# Minibinder variants against a Bacillota bis(5'-nucleosyl)-tetraphosphatase

The target was the asymmetrical bis(5'-nucleosyl)-tetraphosphatase from Bacillota, or possibly one domain of it. The site spread across strands, loops and a helical stretch, mixing charged and hydrophobic side chains.

Target sequence: MSYEKSCGAVVYKTSNKGIKYLLLKSIGLDSYWGFPKGHMEYSETEEETALREVFEECGLKVNLIDGFRATDKYNIDNFIEKEVVLFLGEADNSLIKIQVEEIEDYRWCNYEEAKSLLTYESGRRILSETNKFLCE

Starting minibinder, 83 residues: SYFERVRKKAIESLDDMEKFLIKEGYDEKEVKKQVNEIKKKFKKAKNILEMRNTLREHKPKLMKNFPKVRGPYKRVMKLLEQR

The predicted pose of the binder on its target:
């Protein structure tokens, strides 16, 4: 069993219409909707990885919100244990610029749209946790 | 099977890498040599971990010989990471 770790963030912005969450449609065997994330590089911290991957995949600089860290764990092909660590990041005003080698599309979603669009249940769980965190 | 579908798509992405590198002006014989070495190992792989390890083993030589391979390399690795 091999172990692999990716870090990223649930990215949001606030407007007079409420909270909007950024979802990315990633290239895969079947395309899927999720949060920006990617593999840790040799000397990075989790937060450094998250900031770099958010910027690389969608062109945004975010401010990570203290006190939020969520995890997801799953097995790939019975040979790889994968851990994903997600922080919570507030977007700046930059325009989205997706990394087309890895990302097919993006969408700013309200909570219900994001819940409906996310491909995996663990993503929906983490979305719920972020929304609860932001609304308290 | 899921594994066979992943392997097929990863090999197709290696074909795209080859075409990209040739279009960028790198030596066609050297590009084909290095890409074919990886494809042969992918065809023999028994699981996704072996393919990931193969790609990582070849990363230094690919980057040294073909600096512009970074994008295509990340695309192949993304297909092997899945989510």
């Amino acid at each position: 069993m091999s172990y692999e770790k990716s870090c990223g963030a649930v990215v949001y912005k606030t407007s007079n219409k409420g909270i909007k969450y950024l979802l990315l449609k990633s290239i895969g065997l079947d395309s899927y909707w999720g949060f920006p994330k990617g593999h840790m590089e040799y000397s990075e911290t989790e937060e450094e990885t998250a900031l770099r991957e958010v910027f690389e995949e969608c062109g945004l600089k975010v401010n990570l919100i203290d006190g939020f860290r969520a995890t997801d764990k799953y097995n790939i092909d019975n040979f790889i244990e994968k851990e994903v660590v997600l922080f919570l990041g507030e977007a700046d005003n930059s325009l989205i610029k997706i990394q087309v080698e890895e990302i097919e599309d993006y969408r700013w979603c309200n909570y219900e749209e994001a819940k409906s669009l996310l491909t995996y249940e663990s993503g929906r769980r983490i979305l719920s946790e972020t929304n609860k965190f932001l609304c308290e | 099977s899921y594994f066979e579908r992943v392997r097929k798509k990863a090999i197709e992405s290696l074909d795209d890498m080859e075409k990209f590198l040739i279009k960028e002006g790198y030596d066609e014989k050297e590009v084909k040599k290095q890409v074919n070495e990886i494809k042969k190992k992918f065809k023999k792989a028994k699981n996704i971990l072996e393919m990931r390890n193969t790609l990582r083993e070849h990363k230094p030589k690919l980057m040294k010989n073909f600096p512009k391979v970074r994008g295509p390399y990340k695309r192949v690795m993304k297909l092997l990471e899945q989510r």

All structures and binding effects here came from computational prediction, not from experiments. Each variant was built on the best design so far, called the baseline, and compared with it.

## Variant 1: Arg52Lys and Glu81Asp

This pair was predicted to boost binding greatly and became the baseline. Binder Lys52 kept the arginine's salt bridge to target Glu4 and its packing against Ile80. Binder Glu81 had only grazed the target, whereas Asp81 formed a salt bridge to target Lys82, a hydrogen bond to His39 and a backbone hydrogen bond to Tyr74. The shorter acid probably fitted better, despite lying near target Glu4, although neither edit was tested alone.

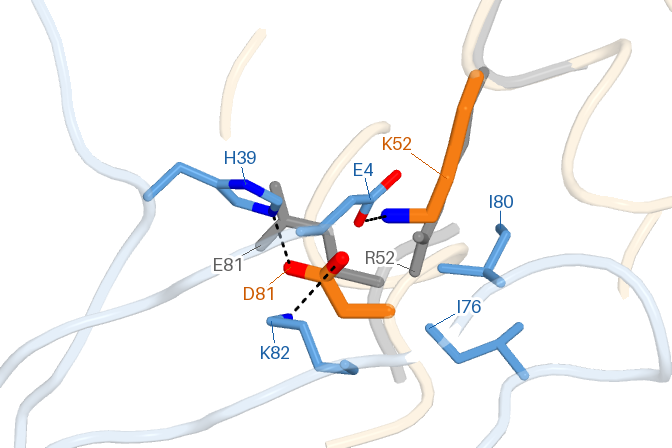
Glu81Asp and Arg52Lys near target Glu4, His39 and Lys82, with old side chains gray, new ones orange and target residues blue. In every panel, a dashed line is a polar contact in that particular model; the text follows the consensus of the predictions, so the two can differ.

## Variant 2: Leu49Phe and Lys78Tyr

Predicted binding was far weaker, so the baseline stood. Binder Leu49 had nestled against target Ser2, Phe79 and Ile80, while binder Lys78 had paired with target Glu57 and Glu102. The variant could not be placed reliably, leaving added bulk and lost charge as plausible causes.

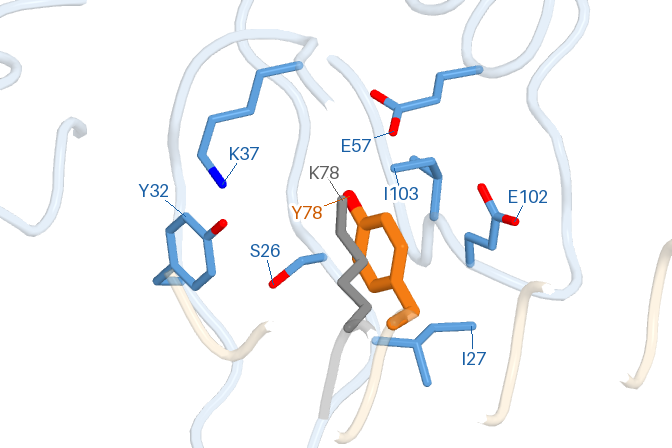
Lys78Tyr among target Lys37, Glu57 and Glu102.

## Variant 3: Arg56Lys and Arg70Leu

By the model, this variant was much less likely to bind, and it was dropped. Binder position 56 lost its salt bridge to target Glu4, and leucine could not replace binder Arg70's bridges to target Glu41 and Glu56. Nearby, binder Lys74 let go of target Glu53 and Glu102, suggesting a wider loss of charge pairing.

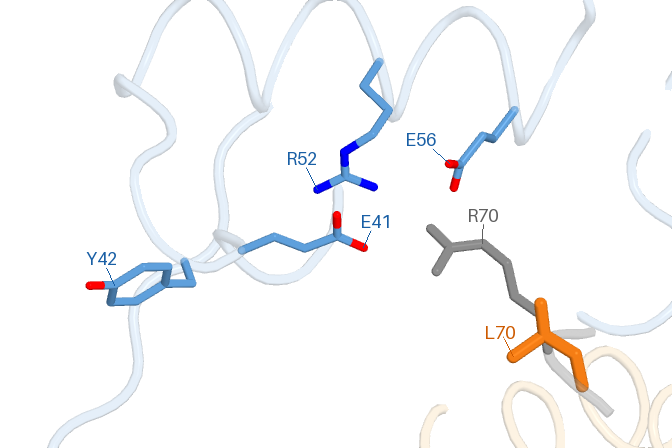
Arg70Leu beside target Glu41, Arg52 and Glu56.

## Variant 4: Pro72Met

This edit was predicted to be helpful and was carried forward. Proline, in binder helix 4, had hardly reached target Glu101, but methionine packed against it. Elsewhere, binder Val6, Lys59 and Met77 gained contacts with target Leu29, Glu41 and His39, respectively. Removing a proline may also have steadied the helix.

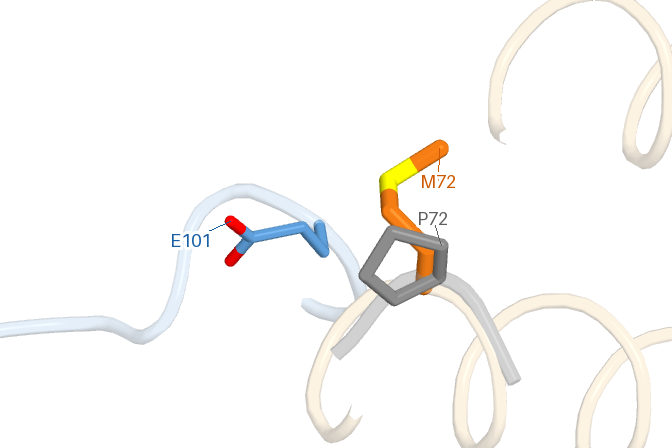
Pro72Met next to target Glu101.

## Variant 5: Asn47Ser and Arg56Lys

These edits were predicted to be harmless but offered no clear gain and were not kept. In a binder loop, serine rested on target Phe79 as asparagine had, and binder Lys56 this time held the bridge to target Glu4. That tolerance pointed to Arg70Leu as the likelier problem in variant 3.

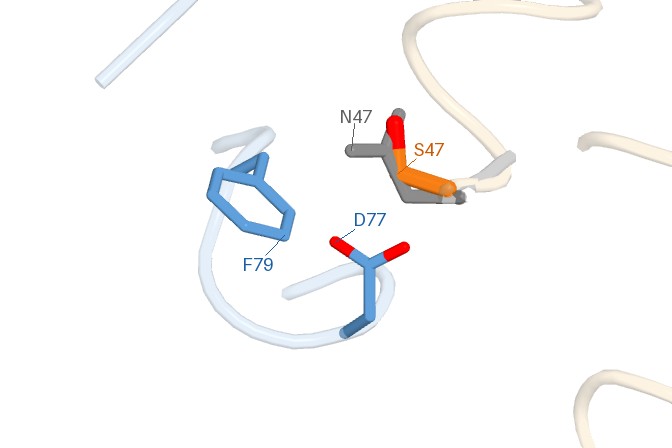
Asn47Ser near target Asp77 and Phe79.

## Variant 6: Phe20Asp and Asp81Phe

The pair was predicted to diminish binding sharply and was discarded. In binder helix 1, position 20 lost its faint contact with target Glu101. Binder Phe81 lay against target Glu4, His39, Ile76 and Ile80 but gave up aspartate's hydrogen bonds and salt bridge. Extra packing may have been a poor substitute, though Asp20 could also have unsettled the binder's fold.

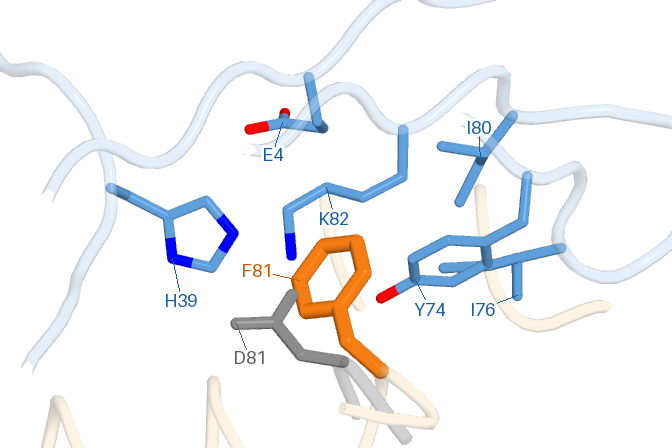
Asp81Phe among target His39, Ile76, Ile80 and Lys82.

## Variant 7: Ile48Arg and Arg75Lys

Predicted binding was weaker, and neither edit stayed. Binder Arg48 gained a salt bridge to target Asp77 but lost the backbone hydrogen bond to it. Binder Lys75 lacked arginine's hydrogen bond to the target Glu101 backbone, and binder Asp81 lost its bond to target Tyr74. The new charge pair apparently did not cover those losses.

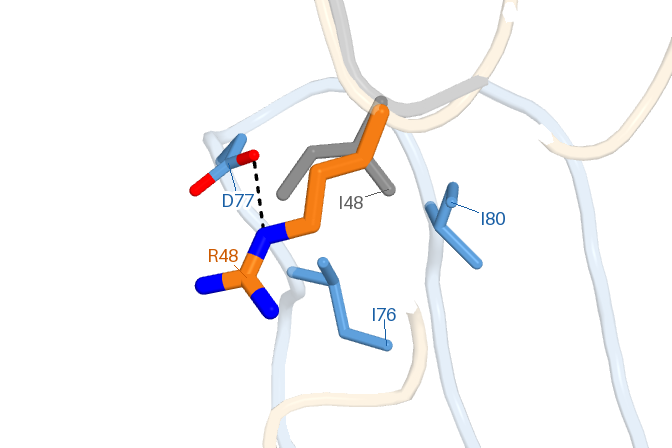
Ile48Arg beside target Ile76, Asp77 and Ile80.

## Variant 8: Lys74Tyr

On its own, this edit was predicted to be very harmful, and it was rejected. From binder helix 4, lysine had bridged target Glu53, Glu56 and Glu102, whereas tyrosine merely brushed Glu41 and Glu102. This was the cleanest evidence that the target's acidic patch favored a positive side chain.

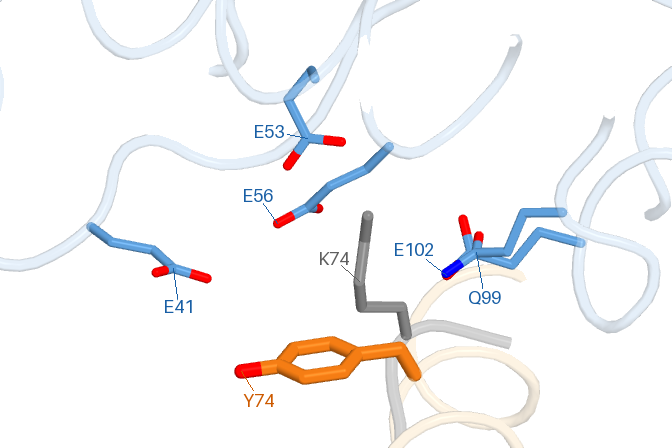
Lys74Tyr near target Glu41, Glu53, Glu56 and Glu102.

## Variant 9: Asp81Gln and Arg83Ala

The model made this variant far less likely to bind, leaving the baseline in place. Binder Gln81 hydrogen-bonded to target His39 and Lys82 but, being neutral, formed no salt bridge. At the binder's tail, Ala83 lost arginine's bridge to target Asp72 while packing against Tyr32 and Tyr120. Either edit could have contributed.

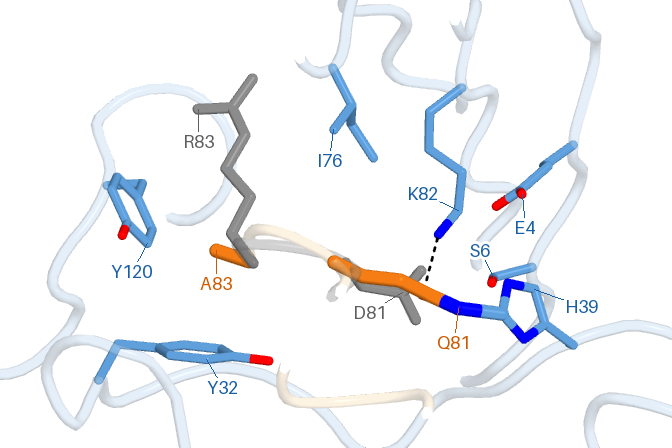
Arg83Ala and Asp81Gln with target Tyr32, His39, Lys82 and Tyr120.

## Variant 10: Val6Lys

Predicted binding was essentially unchanged, so valine stayed. Both side chains leaned on target Leu29 from binder helix 1, presumably because lysine's hydrocarbon stem could stand in for valine.

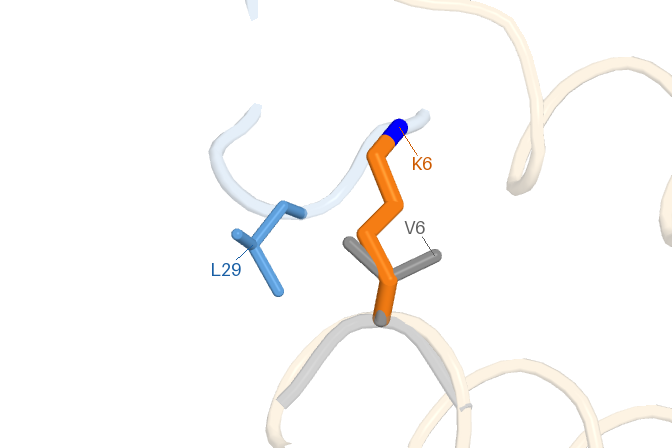
Val6Lys next to target Leu29.

## Variant 11: Leu79Val and Arg83Pro

Predicted binding was stronger, and both edits entered the baseline. Binder Val79 kept contact with target Gly28 but not Ile27. Binder Pro83 still sat against target Tyr74 and Tyr120, without arginine's polar bonds.

Those local losses did not explain the gain. It may have come from elsewhere, as binder Phe20, Lys74 and Lys78 picked up target Glu101, Glu57 and Ser26, respectively. With the bridge to target Asp72 seemingly dispensable, Asp81Gln became the stronger suspect in variant 9.

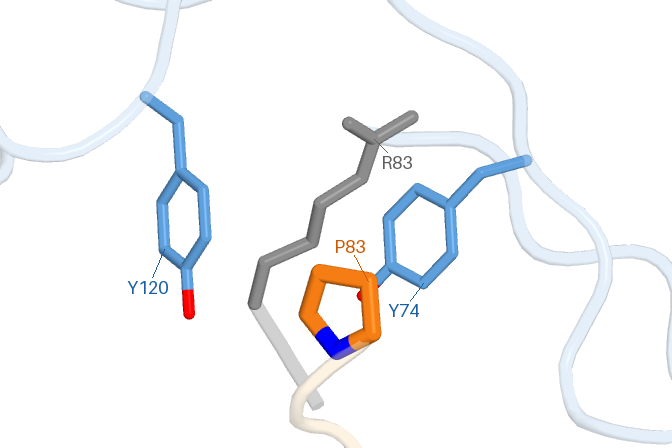
Arg83Pro near target Tyr74 and Tyr120, with the old binder overlaid on the new pose.

## Variant 12: Arg75Glu and Lys78Tyr

This combination was predicted to be severely harmful and was set aside. Binder Arg75 had contacted target Ile27 and the Glu101 backbone, and binder Lys78 had bridged target Glu57 and Glu102. No trustworthy complex emerged, but removing two positive charges and adding a negative one probably suited this acidic surface poorly.

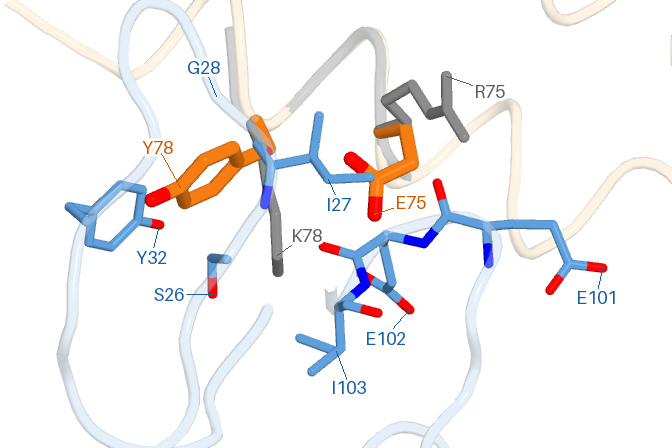
Lys78Tyr and Arg75Glu overlaid on the baseline pose, near target Ile27, Glu101 and Glu102.

## Variant 13: Gly71Lys and Val79Trp

Together these were predicted to diminish binding greatly, and neither was kept. Binder Lys71 bridged target Glu101, which glycine had scarcely reached, and binder Trp79 spread across target Ile27, Gly28 and Leu29. However, binder Arg5, Lys9 and Phe20 lost contacts with target Asp30, Leu29 and Glu101, respectively. The larger side chains may have displaced helix 1.

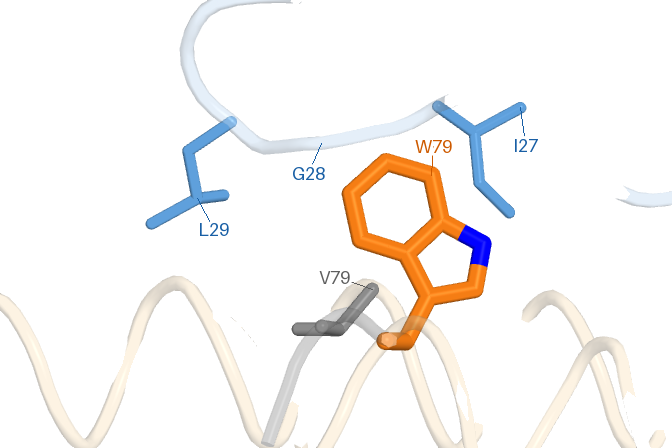
Val79Trp beside target Ile27, Gly28 and Leu29.

## Variant 14: Leu49Phe and Leu80His

Binding was much less likely, by the model, and the baseline held. Binder Leu49 had contacted target Ser2, Phe79 and Ile80, while binder Leu80 had only skimmed target Ile76. The variant's placement was too uncertain for its contacts to explain the result.

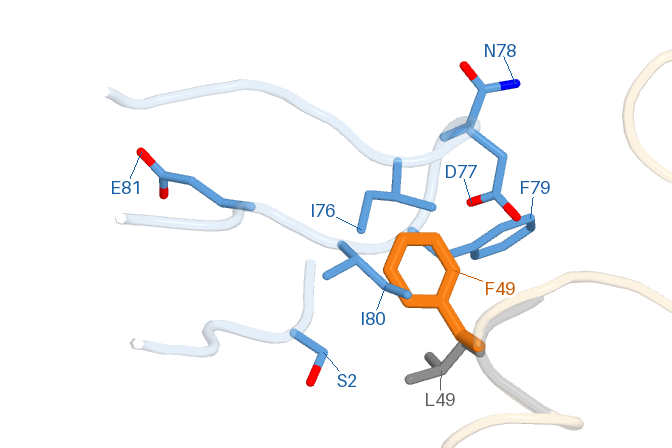
Leu49Phe overlaid on the baseline pose, near target Ser2, Phe79 and Ile80.

## Variant 15: Phe20His and Pro83Val

The pair was predicted to be roughly neutral and was not adopted. Binder His20 preserved the packing against target Glu101. Binder Val83 stayed against target Tyr74 and Tyr120 and added a backbone hydrogen bond to Tyr32, with no evident benefit.

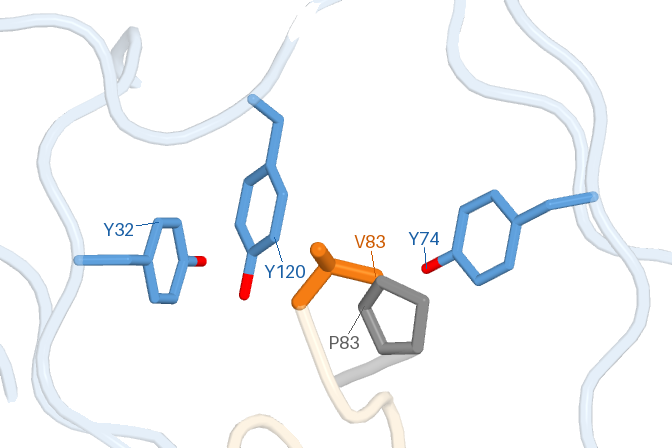
Pro83Val near target Tyr32, Tyr74 and Tyr120, with the old binder overlaid on the new pose.

## Variant 16: Lys9Met and Leu49Phe

Much weaker predicted binding ruled this variant out. Binder Met9 kept contact with target Leu29 and added Gly28, but binder Phe49 lost target Phe79. Salt bridges to target Asp30 and Glu57 also disappeared. Every variant containing Leu49Phe fared far worse, suggesting that the ring fitted poorly, although it never appeared alone.

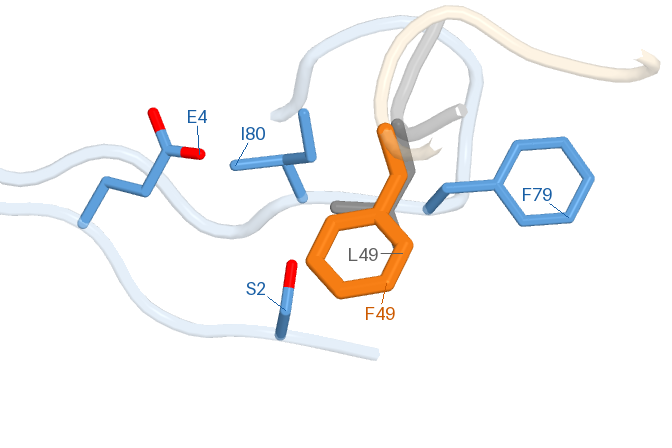
Leu49Phe among target Ser2, Glu4, Phe79 and Ile80.

## The best design and what the target favored

Variant 11 ranked highest, carrying Arg52Lys, Pro72Met, Leu79Val, Glu81Asp and Arg83Pro. Its interface was modelled confidently, and its predicted binding was far stronger than the starting design's.

Final sequence: SYFERVRKKAIESLDDMEKFLIKEGYDEKEVKKQVNEIKKKFKKAKNILEMKNTLREHKPKLMKNFPKVRGMYKRVMKVLDQP

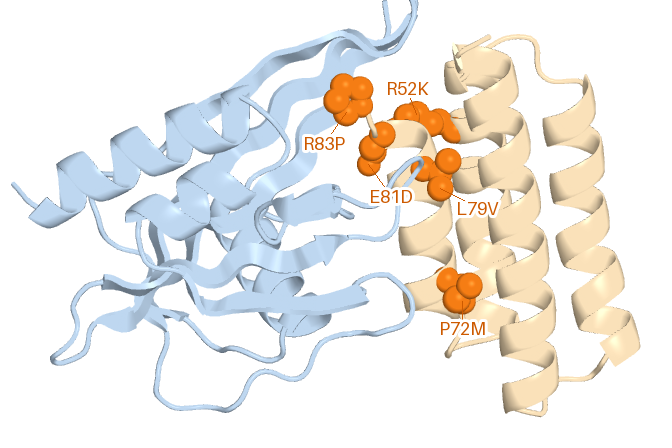
The final complex, with the target pale blue, the binder pale orange and side chains that differ from the start as orange spheres.

The predictions favored positive side chains at binder positions 70, 74 and 78, facing target Glu41, Glu53, Glu56, Glu57 and Glu102, with the firmest evidence for Lys74. They also favored aspartate at 81 beside target His39 and Lys82, and methionine over proline at 72.

On binder helix 3, the preferred pattern was aliphatic residues at 48 and 49 against target Ile76, Phe79 and Ile80, plus positive residues at 52 and 56 near target Glu4. Helix 1 covered target Leu29, with some freedom at binder position 6, and either proline or valine at 83 suited the target's tyrosines.

The predictions argued against removing helix 4's charge pairs, and against aromatic replacements at binder positions 49, 74, 78, 79 and 81, though only the one at 74 was tested alone.